Scientist: The site on anthranilate phosphoribosyltransferase from Dubosiella newyorkensis mixes hydrophobic side chains with polar and charged ones, mostly on helices. How does a binder cover the greasy parts without stranding a charge away from water? I have a 92-residue minibinder to start from.

Target: MLYAPNHHPAMKYAAPVRKELKIPTIFNILGPLTNPAQATTQVMGVFSKDLVETMAHVLSRLGVKRGLVVYGLDGLDEISMSDATYVCEIDQGQFHTYTIEPEQFGYERQPREALVGGNAQENAKITLDILQGKERGAKRQAVCLNAGAALYAANKVNSLLEGVRLAERQLDSFAPYNILQKMIEASYA

Starting binder: SASEIIELIEKLYKIIEKRSKKDPDLKKAESYIKEGIDYAKKSESSSSSSSSERRKNLEKAKKAFEKAYEKSENKELLGLFIALVNLALEEQ

In silico complex, binder last:
């Protein structure tokens, strides 16, 4: 069986090539609004458009009650700031497919180069800059899209747009930054 | 239903087949994945006329997918085939 209480399976491991974005886990820091005790994946990126609907049905059959399976049409395995994103929403055994675009959220599309991170150290700095309100461009917007989707999938809001706006408000409140600081203080490493 | 689950297994295979051409690790498991798919398809064919025959073919599919799982580091992907076959067996 795939049960492992200490693993973090929800954020599926994109192939190494899918690490191009390098803003990978900031919406987990926003997770205080999402019940951490719920272990099911709320948003899953996939590596091809053809997999979106199939994976949604697979996850639903395997017990996922609410979630989004997403593919950025530019090849990204997250919600894209550079292109439309193909989505299959899982809702209690029902499936809705649709496409979303950055413009629906008031964002302008950005070239992929604006979203490229770097090594682990560089990505940590980018993350801190976003949490501290120092990075307010495309990388912040990508975080808000993906965190907003997670908030929507977790039923914290009634629409993707509301989720994105909530993610923006959370970043602006510095709550995720403060939580990160507390986690660092507790780690002793 | 079991037939819907087998359909999902086949759809996953078509997508994985395309990726395995470019992924040396998945290529190690390709023959076992194909074997599992063949048994899963057979479980839904007219030649599997009884519940006992369908179950026997699903058990063979499961064994093939377990061998694929052992051969590849893509454990989560290949584990989905095993999980789906187990679900199909429960729905028999």
């Amino acid at each position: 069986m795939l049960y492992a209480p200490n693993h973090h399976p929800a954020m599926k491991y994109a192939a190494p090539v899918r690490k191009e974005l390098k803003i990978p886990t900031i919406f987990n820091i926003l997770g205080p609004l999402t019940n951490p005790a719920q272990a099911t994946t709320q948003v899953m990126g996939v590596f091809s458009k053809d997999l979106v609907e199939t994976m949604a049905h697979v996850l639903s059959r395997l017990g996922v009650k609410r979630g989004l399976v997403v593919y950025g049409l530019d090849g990204l395995d997250e919600i894209s700031m550079s292109d439309a994103t193909y989505v299959c929403e899982i809702d209690q055994g029902q499936f809705h497919t649709y496409t979303i675009e950055p413009e629906q959220f008031g964002y302008e599309r950005q070239p992929r180069e604006a979203l490229v991170g770097g090594n682990a150290q560089e990505n940590a700095k980018i993350t801190l800059d976003i949490l501290q309100g120092k990075e307010r461009g495309a990388k912040r917007q990508a975080v808000c899209l993906n965190a907003g989707a997670a908030l929507y999938a977790a039923n914290k809001v009634n629409s993707l747009l509301e989720g994105v706006r909530l993610a923006e408000r959370q970043l602006d409140s510095f709550a995720p930054y403060n939580i990160l600081q507390k986690m660092i203080e507790a780690s002793y490493a | 239903s079991a037939s819907e689950i087998i359909e999902l297994i086949e759809k996953l295979y078509k997508i994985i087949e395309k990726r395995s051409k470019k992924d040396p690790d998945l290529k190690k498991a390709e023959s076992y994945i194909k074997e599992g798919i063949d048994y899963a398809k057979k479980s839904e064919s007219s030649s599997s006329s009884s519940s006992s025959e369908r179950r026997k073919n699903l058990e063979k599919a499961k064994k093939a997918f377990e061998k694929a799982y052992e051969k590849s580091e893509n454990k989560e992907l290949l584990g989905l085939f095993i999980a789906l076959v187990n679900l199909a067996l429960e729905e028999q």

Colleague: It approaches with helices 1 and 4. Binder L8, I15, L80 and L84 lie against a patch formed by target F47, L51, M55 and V58, while binder E4 and E91 form salt bridges with target R61. All structures and effects here come from computation, not experiment. Each mutant is compared with the parent, meaning the best design so far.

Scientist: What happens with S1E and L8K together?

Colleague: Predicted affinity decreases sharply. In the parent, S1 at the binder's tip only grazes target R61, while L8 in helix 1 rests on target V58. The mutant has no reliable pose. A lysine charge against valine is a plausible cause, but the substitutions cannot be judged separately.

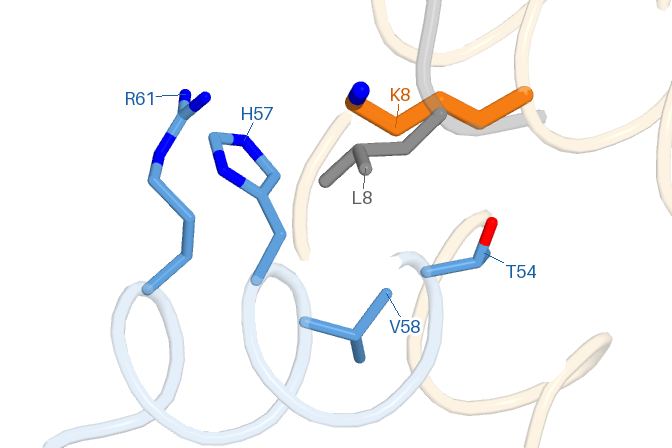
L8K near target T54, H57, V58 and R61, with the old side chain gray, the new one orange and target residues blue. These views use one predicted model apiece and draw its polar contacts as dashes; the text follows the consensus of the predictions, so the two can differ.

Scientist: And L12E, further along helix 1?

Colleague: That is computed to be strongly unfavorable. Binder L12 only brushes target L51, yet with glutamate no dependable complex emerges. Even a light contact may sit in surroundings too nonpolar for a carboxylate.

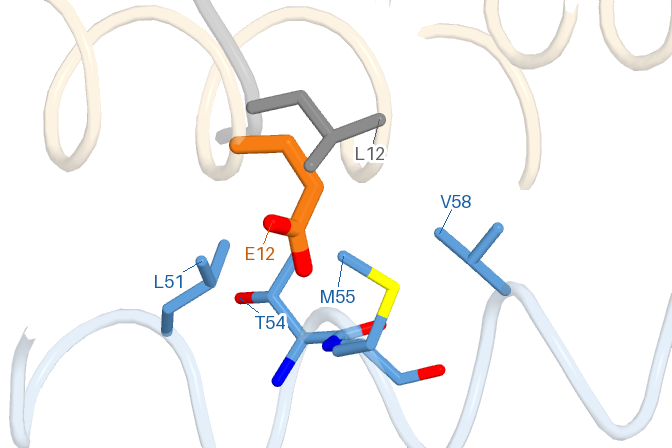
L12E beside target L51, T54, M55 and V58.

Scientist: What about the opposite charge, L12K, combined with R19Y?

Colleague: Predicted affinity decreases steeply, and the pose is again uncertain. Binder R19, also in helix 1, lies on target F47 but close to the like charge of target R18. Tyrosine would remove that repulsion, though its own effect is unknown here. Both mutants with a charge at binder position 12 lose, which suggests that it needs a nonpolar residue.

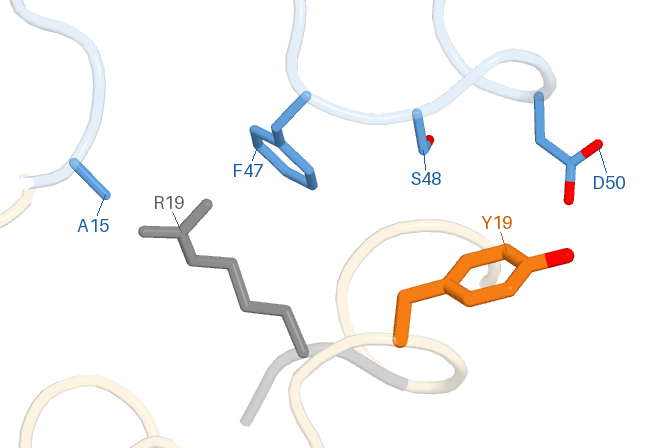
R19Y with target A15, F47, S48 and D50.

Scientist: How does E76T in helix 4 fare?

Colleague: It is computed to be favorable and becomes the parent. The glutamate skims target Y13, whereas threonine lightly meets target P16 and M44. The pose shifts: binder L8 gains target R61, binder L84 gains target L62, and binder I15 trades target F47 for T54. Removing a charge beside nonpolar residues may let the helices settle more closely.

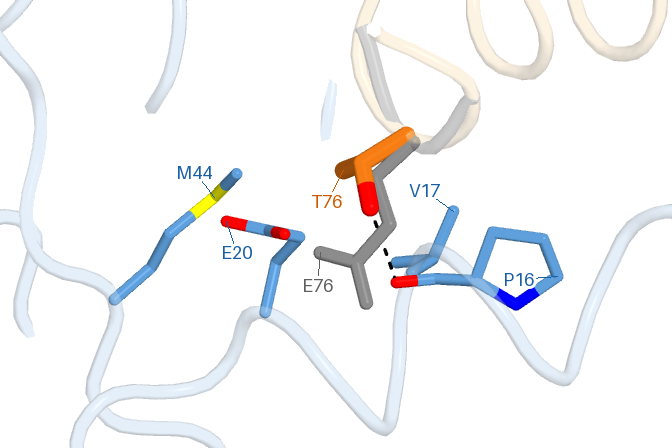
E76T among target P16, V17, E20 and M44.

Scientist: With T76 in place, what does I5Y do?

Colleague: It brings a large decrease in predicted affinity. Binder I5, early in helix 1, leans on target R61, and the tyrosine mutant has no trustworthy placement. Aromatic rings can pair well with arginine, but this one may be too bulky for the space.

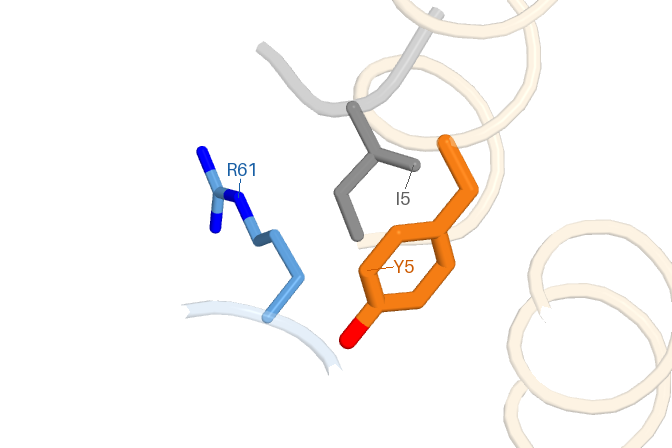
I5Y next to target R61.

Scientist: Take K75Y with I82M, both in helix 4.

Colleague: The pair is computed to be unfavorable. Neither lysine nor tyrosine at binder position 75 holds a lasting contact, while methionine gives up the packing of I82 on target Y13. The contacts of binder L8, I15 and L84 with target R61, T54 and L62, respectively, also disappear. Losing the isoleucine could matter, but neither substitution is isolated.

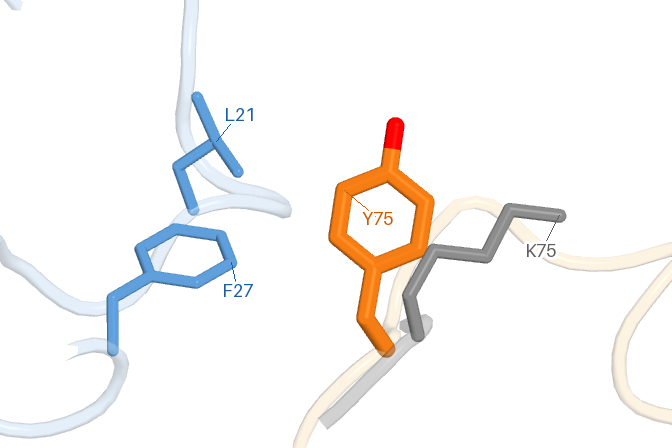
K75Y with target L21 and F27.

Scientist: What about S47G, in a binder loop?

Colleague: Predicted affinity is essentially unchanged, so the parent keeps its serine. Neither residue engages the target steadily. Elsewhere, binder N86 picks up target A10 and binder E90 hydrogen-bonds to target H8, but those additions bring no clear benefit.

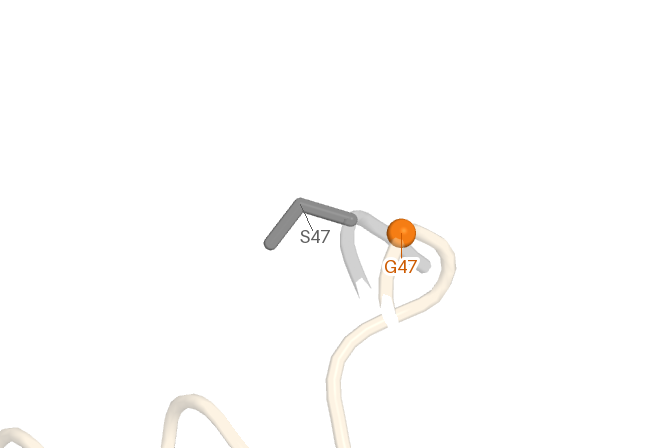
S47G, with no target residue close enough to be drawn.

Scientist: Does L80F in helix 4 change anything?

Colleague: Predicted affinity decreases greatly. Binder L80 nestles against target M55, and with phenylalanine the complex cannot be modelled convincingly. The ring is still hydrophobic, so I infer that its size or flat shape fits poorly here.

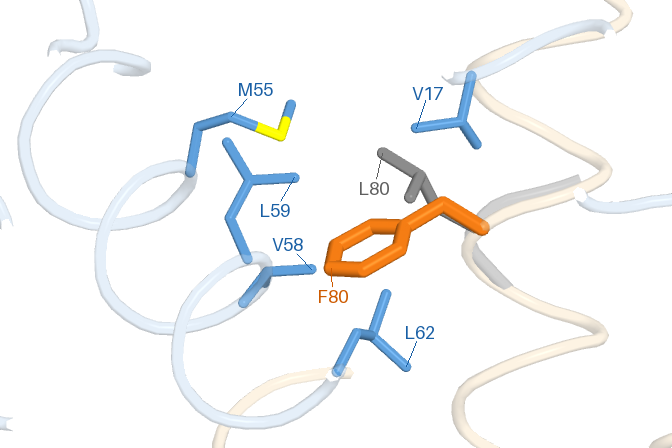
L80F facing target V17, M55, V58, L59 and L62.

Scientist: And K75E on its own?

Colleague: The charge reversal is computed to be unfavorable. Binder position 75 has no persistent target contact before or after, yet the pose moves and binder I15 leaves target T54. The local contacts do not explain why.

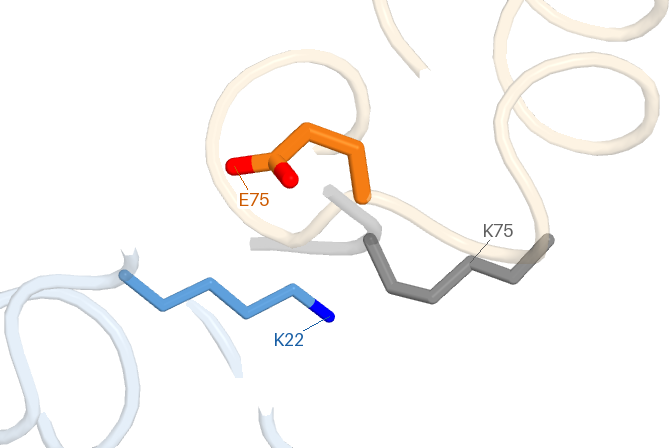
K75E near target K22.

Scientist: What is the result for L80Q?

Colleague: A severe decrease in predicted affinity. Glutamine is nearer leucine in size, but would bring a polar amide to target M55, and no credible pose results. Taken with L80F, this suggests that binder position 80 needs both nonpolar character and a leucine-like shape.

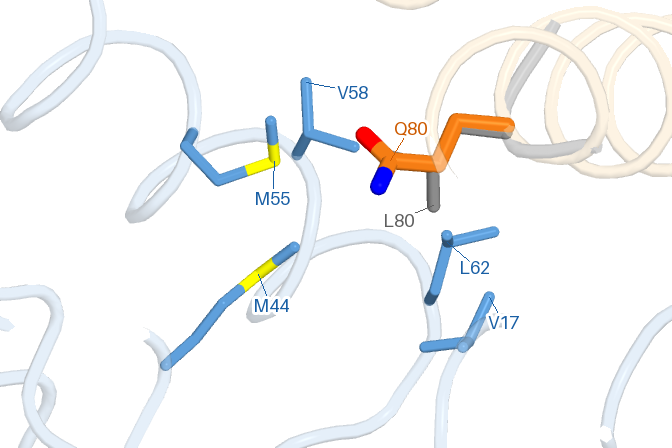
L80Q facing target V17, M44, M55, V58 and L62.

Scientist: How about E4A in helix 1?

Colleague: It is computed to be highly unfavorable. In this parent, binder E4 has only a glancing contact with target R61, as does alanine. Still, the pose shifts, binder I5 and L8 lose target R61, and binder L84 loses target L62. The negative charge may help position that arginine even without a steady salt bridge.

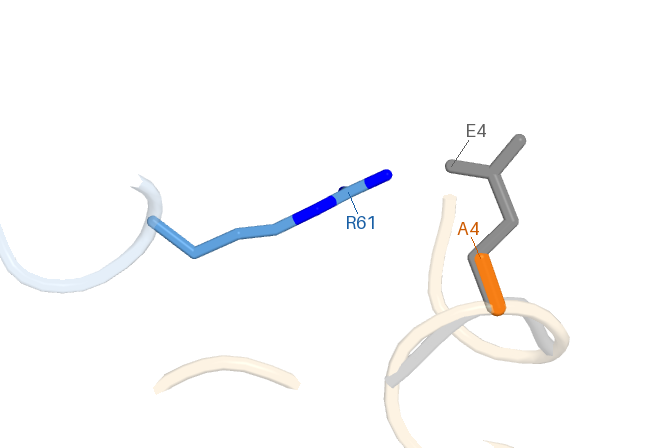
E4A beside target R61.

Scientist: Where does L12I come out?

Colleague: Predicted affinity decreases, and L12 stays. The leucine lightly touches target L51, T54 and M55, and isoleucine just reaches target T54 and V58. Binder L8 loses target H57, binder I15 loses target T54, and binder L84 loses target L62. Charge seems the greater problem at this position, but branching next to the backbone may also disturb the fit.

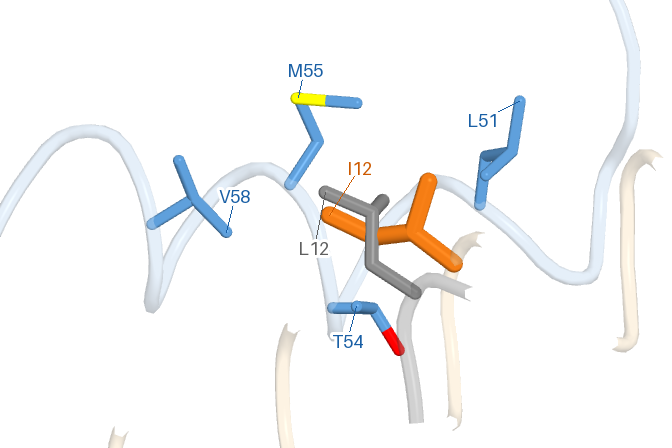
L12I beside target L51, T54, M55 and V58.

Scientist: And I5T?

Colleague: Predicted affinity increases, making this mutant the parent. Where binder I5 simply lies against target R61, threonine forms a hydrogen bond with it, and the pose adjusts. Tyrosine also offers a hydroxyl, so the advantage probably comes from carrying that group on a compact side chain.

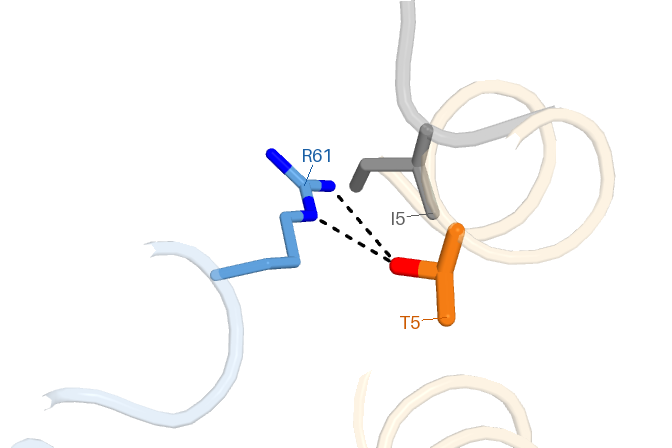
I5T next to target R61.

Scientist: On that background, what does L84K do?

Colleague: It is computed to be very unfavorable. Binder L84, in helix 4, sits against target V58 and L62, and the lysine mutant has no well-defined binding mode. It would probably bury a positive charge among hydrocarbons, with target R61 nearby to repel it.

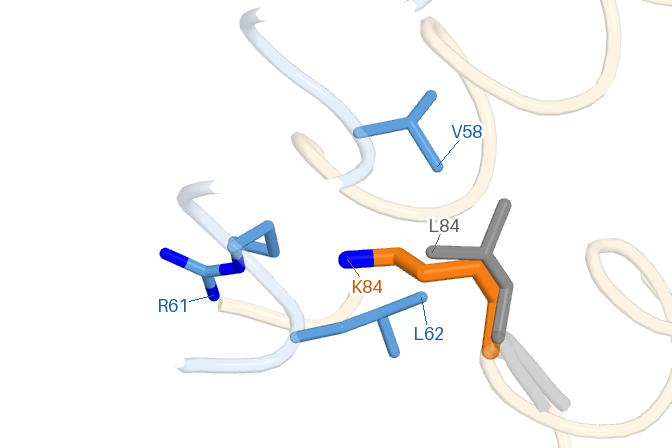
L84K with target V58, R61 and L62.

Scientist: What about T76F together with A83D?

Colleague: The combination is computed to be favorable, and both substitutions pass into the parent. Binder T76 makes only slight contact with target M44, whereas phenylalanine packs against target Y13, V17 and M44. Binder position 83, also in helix 4, stays on target L62 as either alanine or aspartate. The pose shifts, and binder L80 gains target V58. The ring covering more nonpolar surface is an appealing explanation, but neither substitution appears alone, so the credit belongs to the pair.

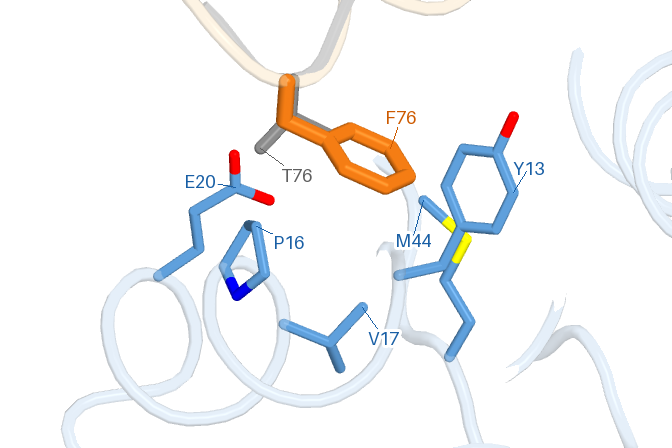
T76F among target Y13, P16, V17, E20 and M44.

Scientist: And L8D in that parent?

Colleague: Predicted affinity decreases, so L8 is retained. The binder's leucine spans target H57, V58 and R61, while aspartate exchanges that packing for a salt bridge to R61. An exposed ion pair apparently does not repay the lost nonpolar cover, a reading that also fits the mutant containing L8K.

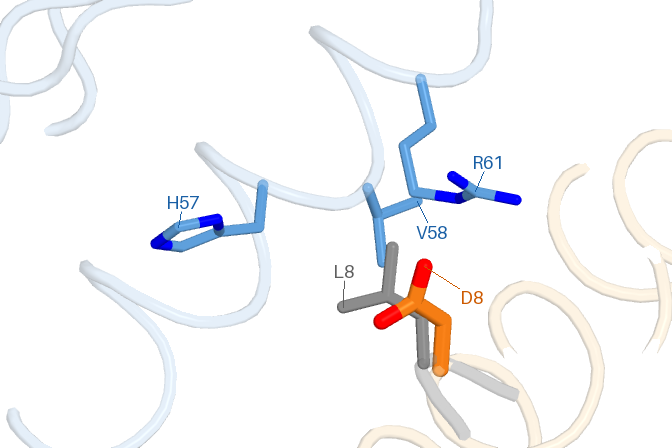
L8D near target H57, V58 and R61.

Scientist: Which design comes out best overall?

Colleague: The one carrying I5T, A83D and F76, which replaces the original glutamate by way of threonine. Its predicted affinity is far higher than that of the starting binder, and its interface is modelled with confidence.

Final binder: SASETIELIEKLYKIIEKRSKKDPDLKKAESYIKEGIDYAKKSESSSSSSSSERRKNLEKAKKAFEKAYEKSENKFLLGLFIDLVNLALEEQ

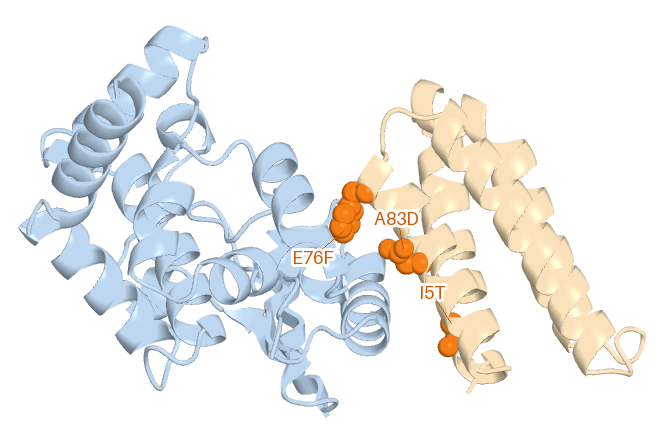
The whole final complex, with the target pale blue, the binder pale orange and side chains that differ from the start as orange spheres.

Scientist: So what does this target want from a binder?

Colleague: The predictions favor a closely fitted aliphatic center. Binder L8, L80 and L84 converge on target V58, with L80 also covering target M55 and L84 covering target L62. Leucine is preferred at binder position 12 too, despite its light contacts. Beside this center, binder F76 lies on target Y13, V17 and M44, although its benefit is seen only together with D83.

Around target R61, the predictions favor compact polar or acidic partners. Binder E4 and E91 form salt bridges, T5 and the S1 backbone make hydrogen bonds, and L87 adds packing. Further along helix 1, binder I15 covers target D50, L51 and T54, binder K18 pairs with target D50, and binder I16 and R19 rest on target F47, though the mutants say little about alternatives there.

They disfavor charges at binder positions 8, 12 and 84, an amide at 80, aromatic rings at 5 and 80, and trimming E4 to alanine. Binder K75 and I82 are also best left alone, though the reasons are less clear. Above all, they favor adding polar bonds at the rim while keeping the central leucine packing intact.